The target is the tail completion protein of an uncultured Caudovirales phage.

Target sequence: MANLVTERNAIATALKAAGRVVFAYPAENITPPALVLVPGSPYLTPQVIGGANNRVNMRFDLTAIVNAADNQAALANLENLMLATFTALPSGCTVGAWSQPTVTQVGNSDMLISQVSIELATTTE

Starting minibinder sequence: MSKEEKIKREEERFELHEEKMERDFKIALKEARKKGWSKKRIKIMKKQFKDFMKDMRRDFEEQLEEMFGKLS

Predicted structure:
Amino acid sequence: MANLVTERNAIATALKAAGRVVFAYPAENITPPALVLVPGSPYLTPQVIGGANNRVNMRFDLTAIVNAADNQAALANLENLMLATFTALPSGCTVGAWSQPTVTQVGNSDMLISQVSIELATTTE
Amino acid sequence: MSKEEKIKREEERFELHEEKMERDFKIALKEARKKGWSKKRIKIMKKQFKDFMKDMRRDFEEQLEEMFGKLS
């Protein structure tokens, strides 16, 4: 029986097994490269499909973060992290488009980031 | 900034994240009721959300230890 904890943990475990540092909240003390895997908005969408199904759509936002110090190297590093992340995701995930890479300040450091929405369906029973 | 101040800021960031998730969960409950979910199934969803939040807090605490080590 699938549940909310199991589905998040499957994603996080797969990314960690691929050697990624994965944060469960938007931390500021981040040593890049890193991923942030947080529930999206909305993260739970109850569904009524095909009778009395108790299916829930789960949505997560996954952010890939690298150091922005060298613009050319930073973009290549981010792209490599994005590809490795995509390859590591469990097959049951529907993966959206990665956002345009953006330089943003995290704590006292400039980071190059991109974010993708990940969706999957599970049951609450 | 001291180690203790950094930990406090991370705790505050996690707590804000928890509050957002709790607000979003109330919306999901309202949707489930509107879509005709039974009281039994809503109770199960509440239990799973509670367990989900516990699991996220455990991960947060482990990540704090990885960032800063144990406080003593």

The structures and binding effects described here, however plausible, are computed predictions rather than measurements.

## Mutant 1: positions 48 and 63

With glutamate in place of Gln48 and tyrosine in place of Gln63, both on its second helix, the binder is predicted to bind far more weakly. Gln48 hydrogen-bonds to the target backbone at Leu4 and Thr124, whereas glutamate bonds only at Asn3. Tyrosine gives up backbone bonds to target Val22 and Ala24 and reaches Asn29 instead. Either mutation could be responsible.

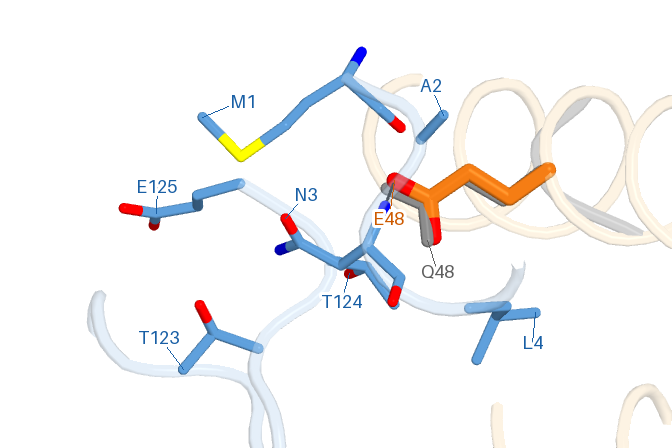
Glutamate (orange) in place of Gln48 (gray), near target Asn3, Leu4 and Thr124 (blue). The close-ups each come from a single predicted structure, whose polar contacts are dashed; the discussion ignores those that don't recur across predictions.

## Mutant 2: position 28

Tryptophan in place of Ala28, on the first helix, ranks about the same as the starting design and is not kept. The large ring extends contact from target Leu44 to Thr45 and Pro46, but binder Gln48 lets go of target Thr124, which may cancel the benefit.

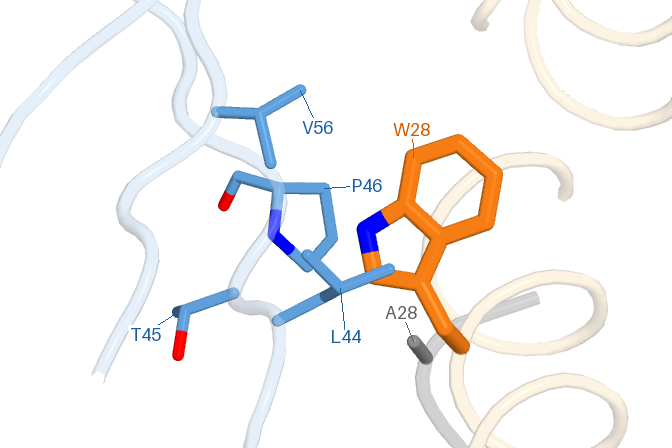
Tryptophan in place of Ala28, near target Leu44, Thr45 and Pro46.

## Mutant 3: positions 9, 52 and 68

Phenylalanine in place of Arg9, tyrosine in place of Phe52 and arginine in place of Phe68 rank far worse. Originally, Arg9 forms a salt bridge with target Glu28, Phe52 nestles among target Leu4, Val5, Arg8 and Pro39, and Phe68 meets target Asn29. The mutant cannot be placed reliably on the target, so its contacts offer no explanation.

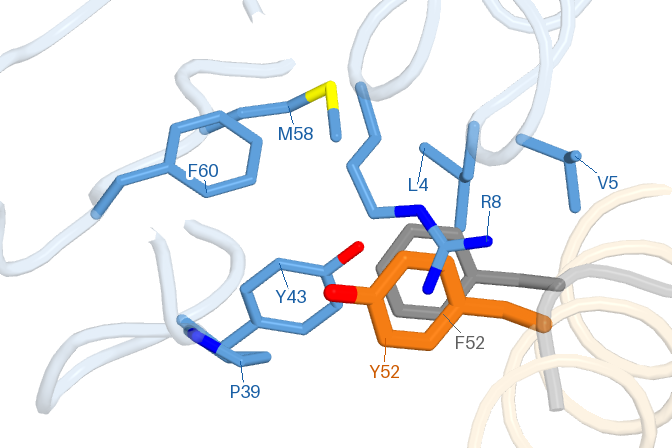
Tyrosine in place of Phe52, with target Leu4, Val5, Arg8 and Pro39.

## Mutant 4: positions 24 and 35

Methionine in place of Asp24 and leucine in place of Lys35 leave predicted binding about level and are not kept. Methionine reaches target Tyr43, while leucine lies against target Pro46 and Gln47 but lacks lysine's hydrogen bond to the Pro46 backbone. Added nonpolar contact may simply balance the lost bond.

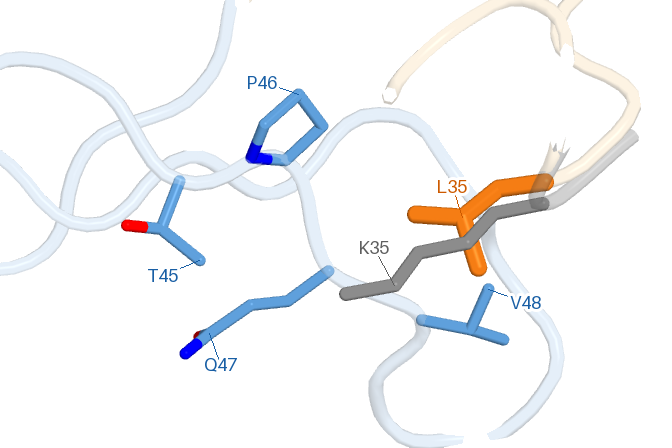
Leucine in place of Lys35, near target Pro46, Gln47 and Val48.

## Mutant 5: position 45

Leucine in place of Met45, on the second helix, is predicted to boost binding. Methionine rests against target Thr124, while leucine only grazes target Leu4, Leu44, Val56 and Thr124, so the contacts do not explain the gain. Perhaps the less flexible leucine is easier to hold still beside this largely nonpolar patch. This becomes the best design so far.

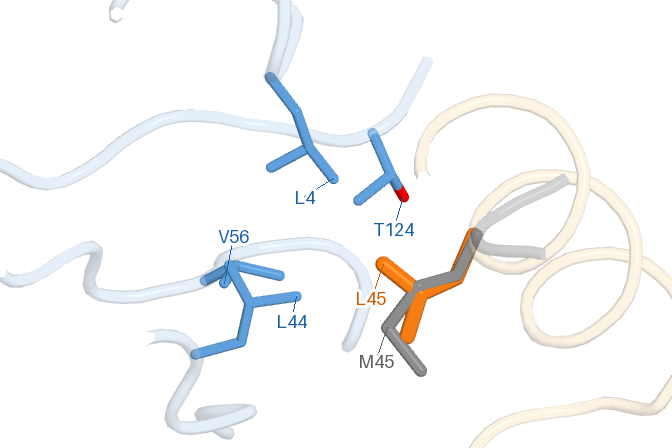
Leucine in place of Met45, near target Leu4, Leu44, Val56 and Thr124.

## Mutant 6: positions 10 and 31

Lysine in place of Glu10 and aspartate in place of Glu31 are predicted to diminish binding. A positive charge might seem suited to nearby target Glu28, yet lysine bonds only to its backbone and loses glutamate's hydrogen bonds to target Tyr25 and Asn29. Aspartate preserves contact with target Pro46, making lysine the likelier cause.

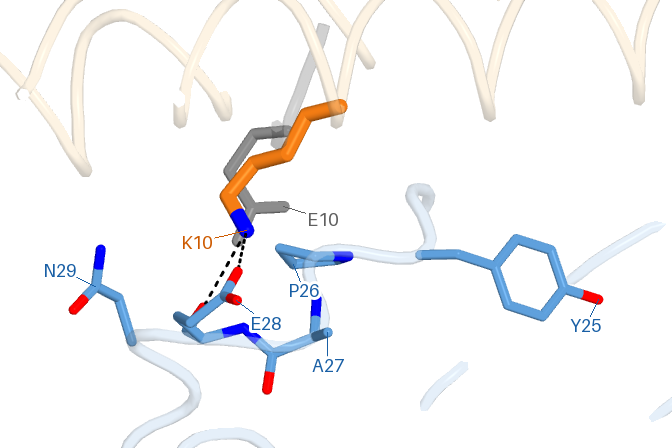
Lysine in place of Glu10, near target Tyr25, Glu28 and Asn29.

## Mutant 7: positions 20, 44 and 51

With arginine in place of Lys20, lysine in place of Ile44 and leucine in place of Asp51, the mutant is expected to be a stronger binder. Lys20 hardly reaches the target, but arginine, with more hydrogen-bond donors, engages the target backbone at Pro39 and Gly40. Lys44 trades isoleucine's packing for a salt bridge with target Glu125. Leu51, like aspartate before it, makes little contact. The credit cannot be divided, and all three mutations carry forward.

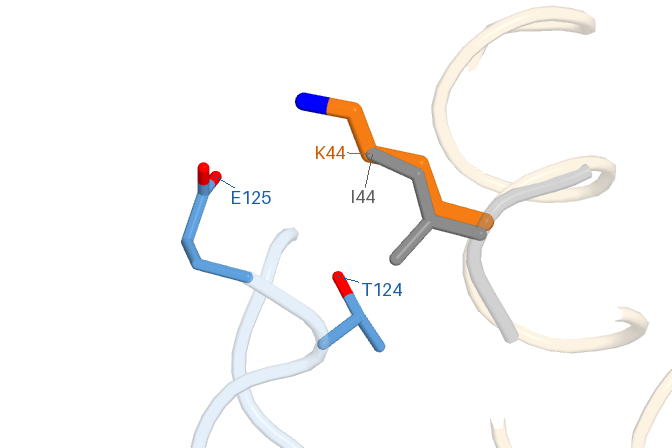
Lysine in place of Ile44, near target Thr124 and Glu125.

## Mutant 8: positions 17 and 49

Leucine in place of His17 and histidine in place of Phe49 are predicted to stabilize the complex. Leucine loses target Pro26 but keeps Tyr25 and Val38, whose nonpolar surfaces plausibly suit it. Phe49 only brushes target Leu4, whereas histidine's polar ring both touches and hydrogen-bonds to target Tyr43. Both mutations join the best design so far.

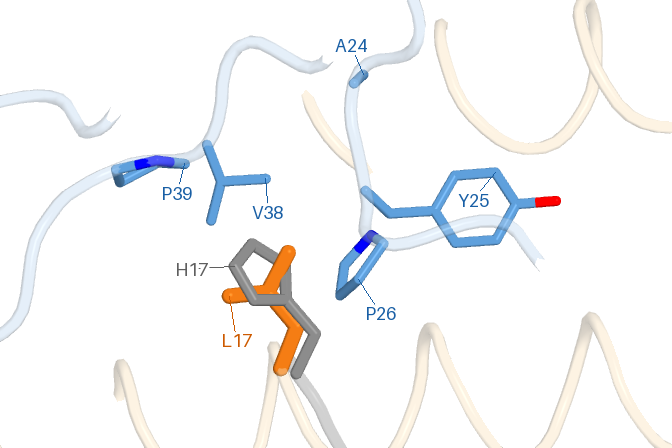
Leucine in place of His17, near target Tyr25, Pro26 and Val38.

## Mutant 9: positions 48, 49 and 63

Leucine in place of Gln48, with phenylalanine in place of both His49 and Gln63, ranks worse than the best design so far. All three still touch the target, but none can form side-chain hydrogen bonds. The likely cost is losing those from Gln48 to the target's N-terminal backbone, from His49 to target Tyr43, and from Gln63 to target Val22 and Ala24.

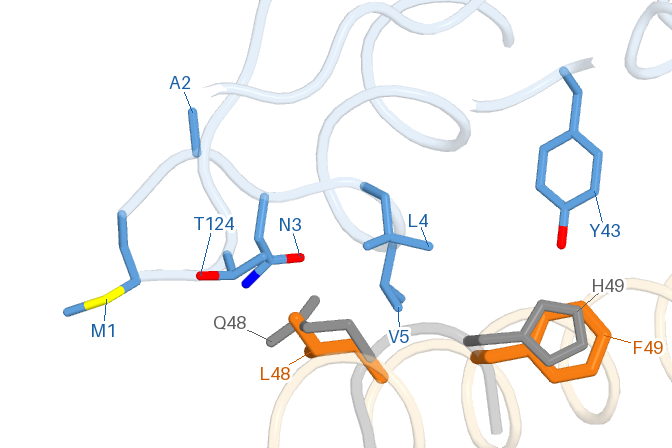
Leucine in place of Gln48 and phenylalanine in place of His49, near target Asn3, Leu4 and Tyr43.

## Mutant 10: positions 10 and 58

With leucine in place of Glu10 and serine in place of Arg58, the design is expected to be a weaker binder. Each mutation removes a like-charge pairing, with target Glu28 and Arg8 respectively. However, serine makes no lasting contact, and leucine merely touches target Pro26. Losing glutamate's hydrogen bonds probably outweighs any relief from repulsion.

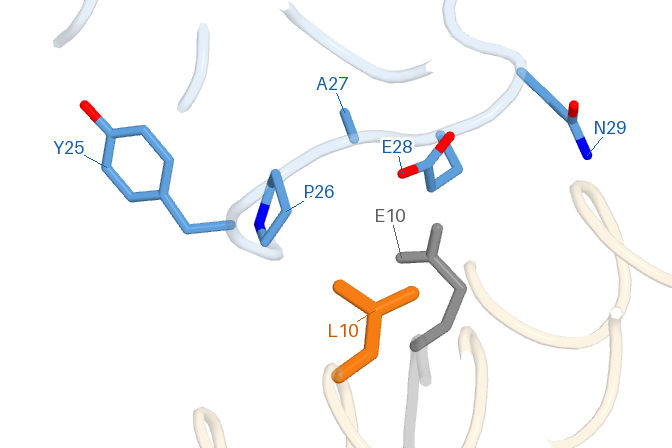
Leucine in place of Glu10, near target Tyr25, Pro26 and Glu28.

## Mutant 11: positions 24 and 63

Asparagine in place of Asp24 and isoleucine in place of Gln63 make little difference to predicted binding and are set aside. Asparagine retains the hydrogen bond to target Ser41. Isoleucine loses glutamine's backbone bonds but lies along target Phe23, Ala24 and Tyr25, where nonpolar contact may compensate.

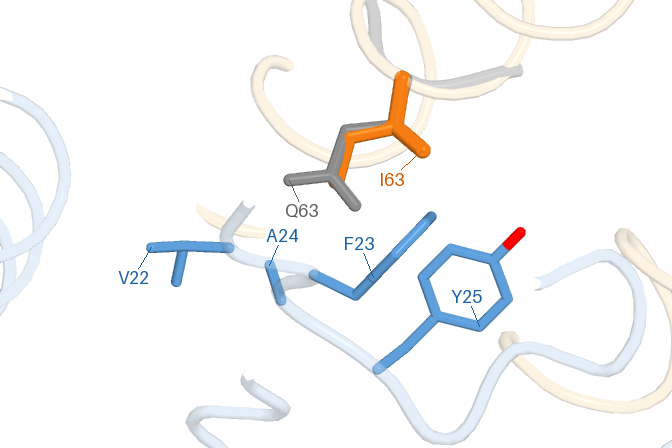
Isoleucine in place of Gln63, near target Phe23, Ala24 and Tyr25.

## Mutant 12: positions 21, 25 and 59

Glutamine in place of Met21, tyrosine in place of Phe25 and asparagine in place of Asp59 are predicted to destabilize the complex severely. Glutamine still meets target Pro39 and Tyr43, though with a more polar group. Tyrosine loses target Leu44, and neutral asparagine forfeits the salt bridge to target Arg8. Each could contribute, despite changing little in size.

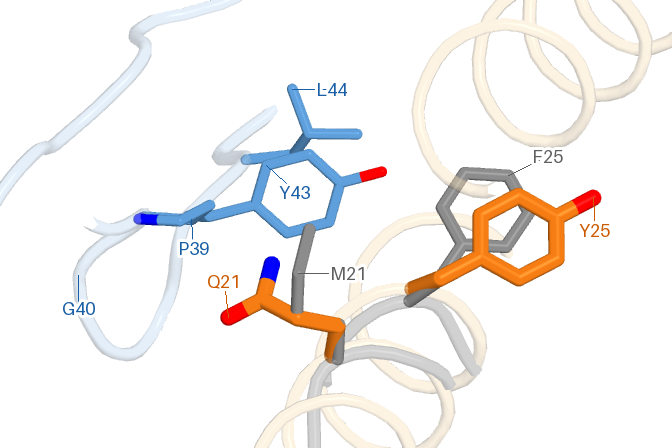
Glutamine in place of Met21 and tyrosine in place of Phe25, near target Pro39, Tyr43 and Leu44.

## Mutant 13: positions 20, 35 and 41

Tyrosine in place of Arg20, isoleucine in place of Lys35 and lysine in place of Arg41 rank about level with the best design so far, which stands. Tyrosine loses backbone bonds to target Pro39 and Gly40, and Lys41 keeps target Asn54 but not Asn53. Isoleucine exchanges a backbone bond for broader contact with target Pro46, Gln47 and Val48, possibly offsetting those losses.

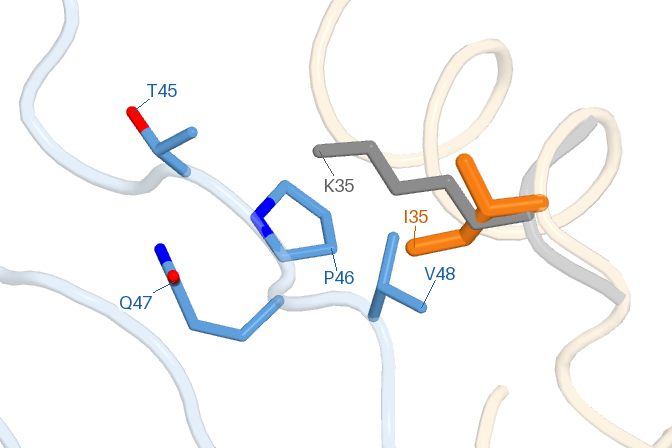
Isoleucine in place of Lys35, near target Pro46, Gln47 and Val48.

## Mutant 14: positions 63 and 67

Carrying methionine in place of Gln63 and leucine in place of Met67, this mutant is predicted to bind more weakly. Met63 touches target Val22 and Ala24 without glutamine's hydrogen bonds, and Leu67 leaves the target's Phe23 and Tyr25 rings for Asn29. This end of the second helix appears to lose both polar and nonpolar support.

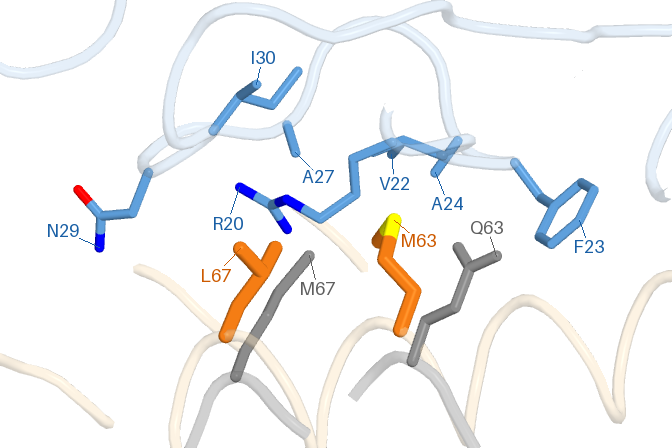
Methionine in place of Gln63 and leucine in place of Met67, near target Val22, Phe23, Ala24 and Asn29.

## Mutant 15: positions 17, 37 and 52

Tryptophan in place of Leu17, tyrosine in place of Trp37 and glutamine in place of Phe52 are predicted to diminish binding sharply. Trp17 shifts off target Tyr25. Tyr37, in the loop between the helices, adds a backbone bond but loses packing against target Asn54, Arg55 and Val56. Gln52 no longer reaches target Pro39, Tyr43 or Met58. Lost nonpolar contact is a plausible common cause.

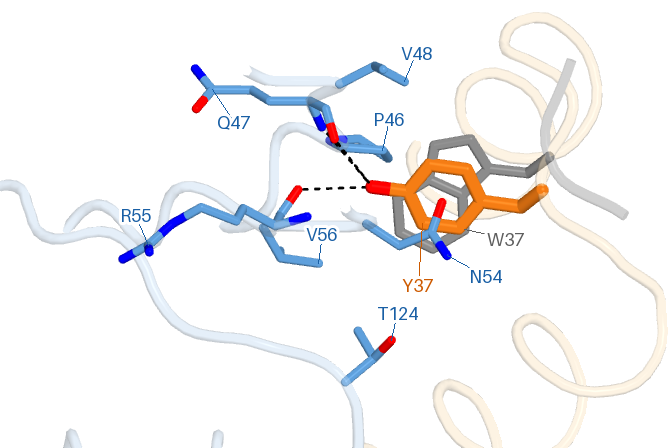
Tyrosine in place of Trp37, near target Pro46, Gln47, Arg55 and Val56.

## Mutant 16: positions 17 and 68

Alanine in place of Leu17 and histidine in place of Phe68 rank worse. Alanine lacks leucine's reach to target Tyr25 and Val38, and binder Glu10 also loses its hold on that tyrosine. Histidine hydrogen-bonds to target Asn29, which phenylalanine only touches, but this apparently does not compensate.

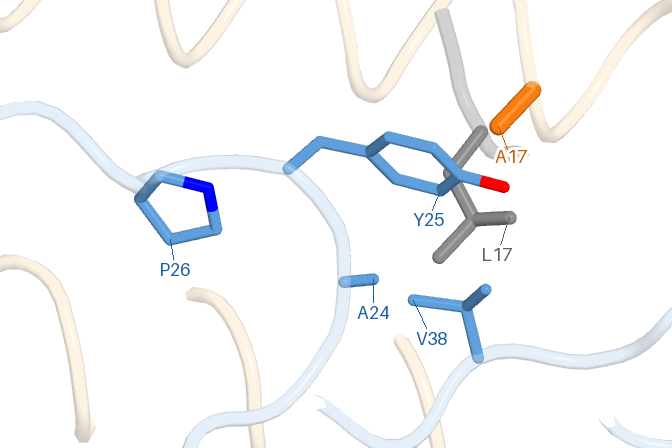
Alanine in place of Leu17, near target Tyr25 and Val38.

## Mutant 17: position 10

Arginine in place of Glu10 is predicted to destabilize the complex. Arginine rests on target Pro26 without forming a salt bridge to target Glu28. Glutamate's hydrogen bonds disappear, and binder Phe14 and Leu17 both lose target Tyr25. This lone mutation suggests that Glu10 helps seat its neighbors against the target loop.

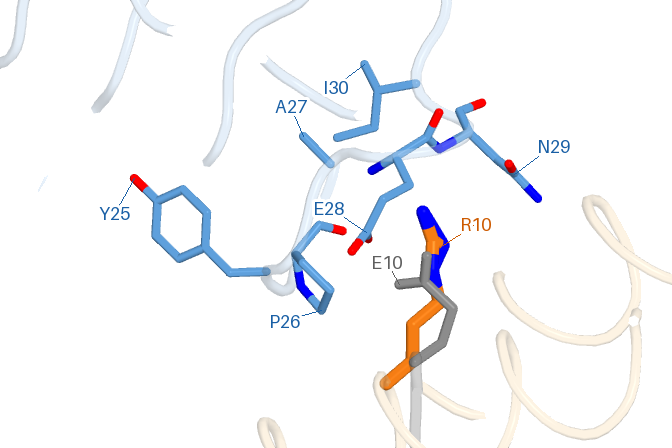
Arginine in place of Glu10, near target Tyr25, Pro26 and Glu28.

## Mutant 18: positions 31, 44 and 63

Arginine in place of both Glu31 and Lys44, with glutamate in place of Gln63, leaves predicted binding essentially unchanged, and none is kept. Position 31 touches target Pro46 with either charge, and position 44 stays peripheral. Glutamate keeps contact with target Phe23 and the backbone bond to target Ala24, perhaps preserving enough of glutamine's role.

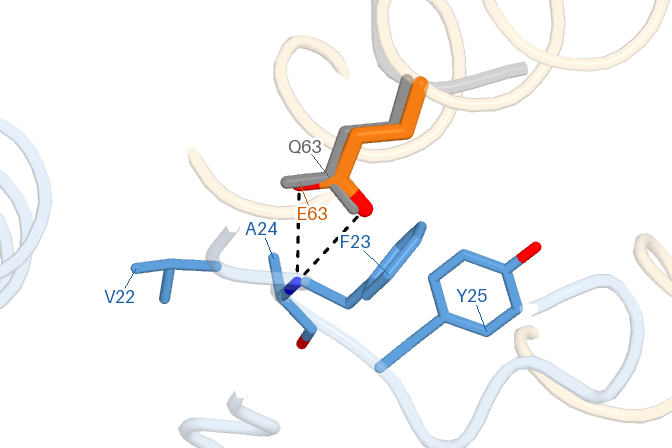
Glutamate in place of Gln63, near target Val22, Phe23 and Ala24.

## Mutant 19: positions 10, 31 and 52

With leucine in place of Glu10, valine in place of Glu31 and glutamate in place of Phe52, the mutant is expected to be a much weaker binder. Leucine again loses the hydrogen bonds to the target loop, while valine keeps target Pro46. Glu52 gains a salt bridge with target Arg8 but abandons target Pro39, Tyr43 and Met58, probably a poor trade in such nonpolar surroundings.

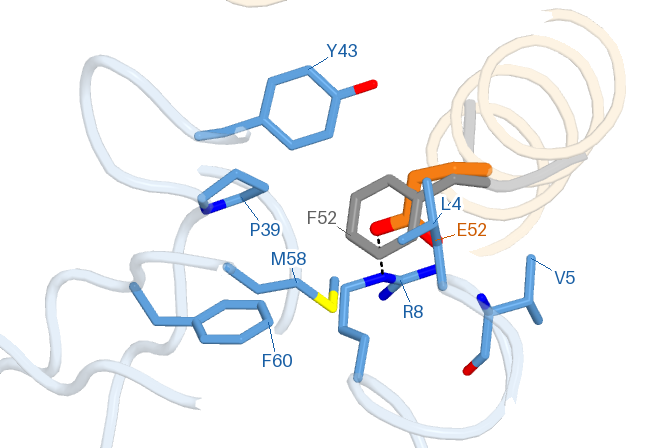
Glutamate in place of Phe52, near target Arg8, Pro39, Tyr43 and Met58.

## What this target wants from a binder

The best design overall is mutant 8, which ranks far better than the start and carries the new residues Leu17, Arg20, Lys44, Leu45, His49 and Leu51.

Final sequence: MSKEEKIKREEERFELLEERMERDFKIALKEARKKGWSKKRIKKLKKQHKLFMKDMRRDFEEQLEEMFGKLS

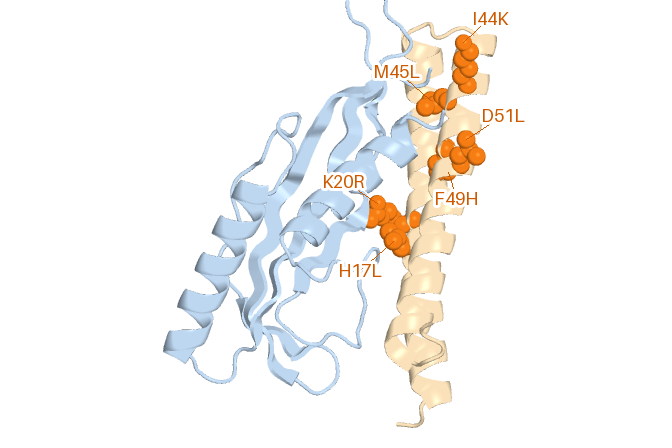
The final complex, with the target pale blue, the binder pale orange and the mutated side chains as orange spheres.

The predictions favor nonpolar side chains across the middle of the interface: binder Phe52 among target Leu4, Pro39, Tyr43 and Met58, Leu17 against target Tyr25 and Val38, Met21 on target Pro39, and Phe25 on target Leu44. Binder Trp37 extends this cover to target Pro46 and Val56. These preferences are inferred from combined mutations, and only leucine at position 45 shows a predicted gain on its own.

Around this center, they favor polar groups with specific partners. Binder Glu10 bonds to the target loop from Tyr25 to Asn29, Gln48 to the target's N-terminal backbone and His49 to target Tyr43, while binder Asp55 and Asp59 pair with target Arg8. Binder positions 24, 31 and 35 appear more permissive, and position 63 accepts isoleucine or glutamate in the combinations tried.

The predictions argue against replacing Glu10 merely to escape a like charge, adding polarity at position 52, shrinking Leu17 or putting an aromatic ring at position 63.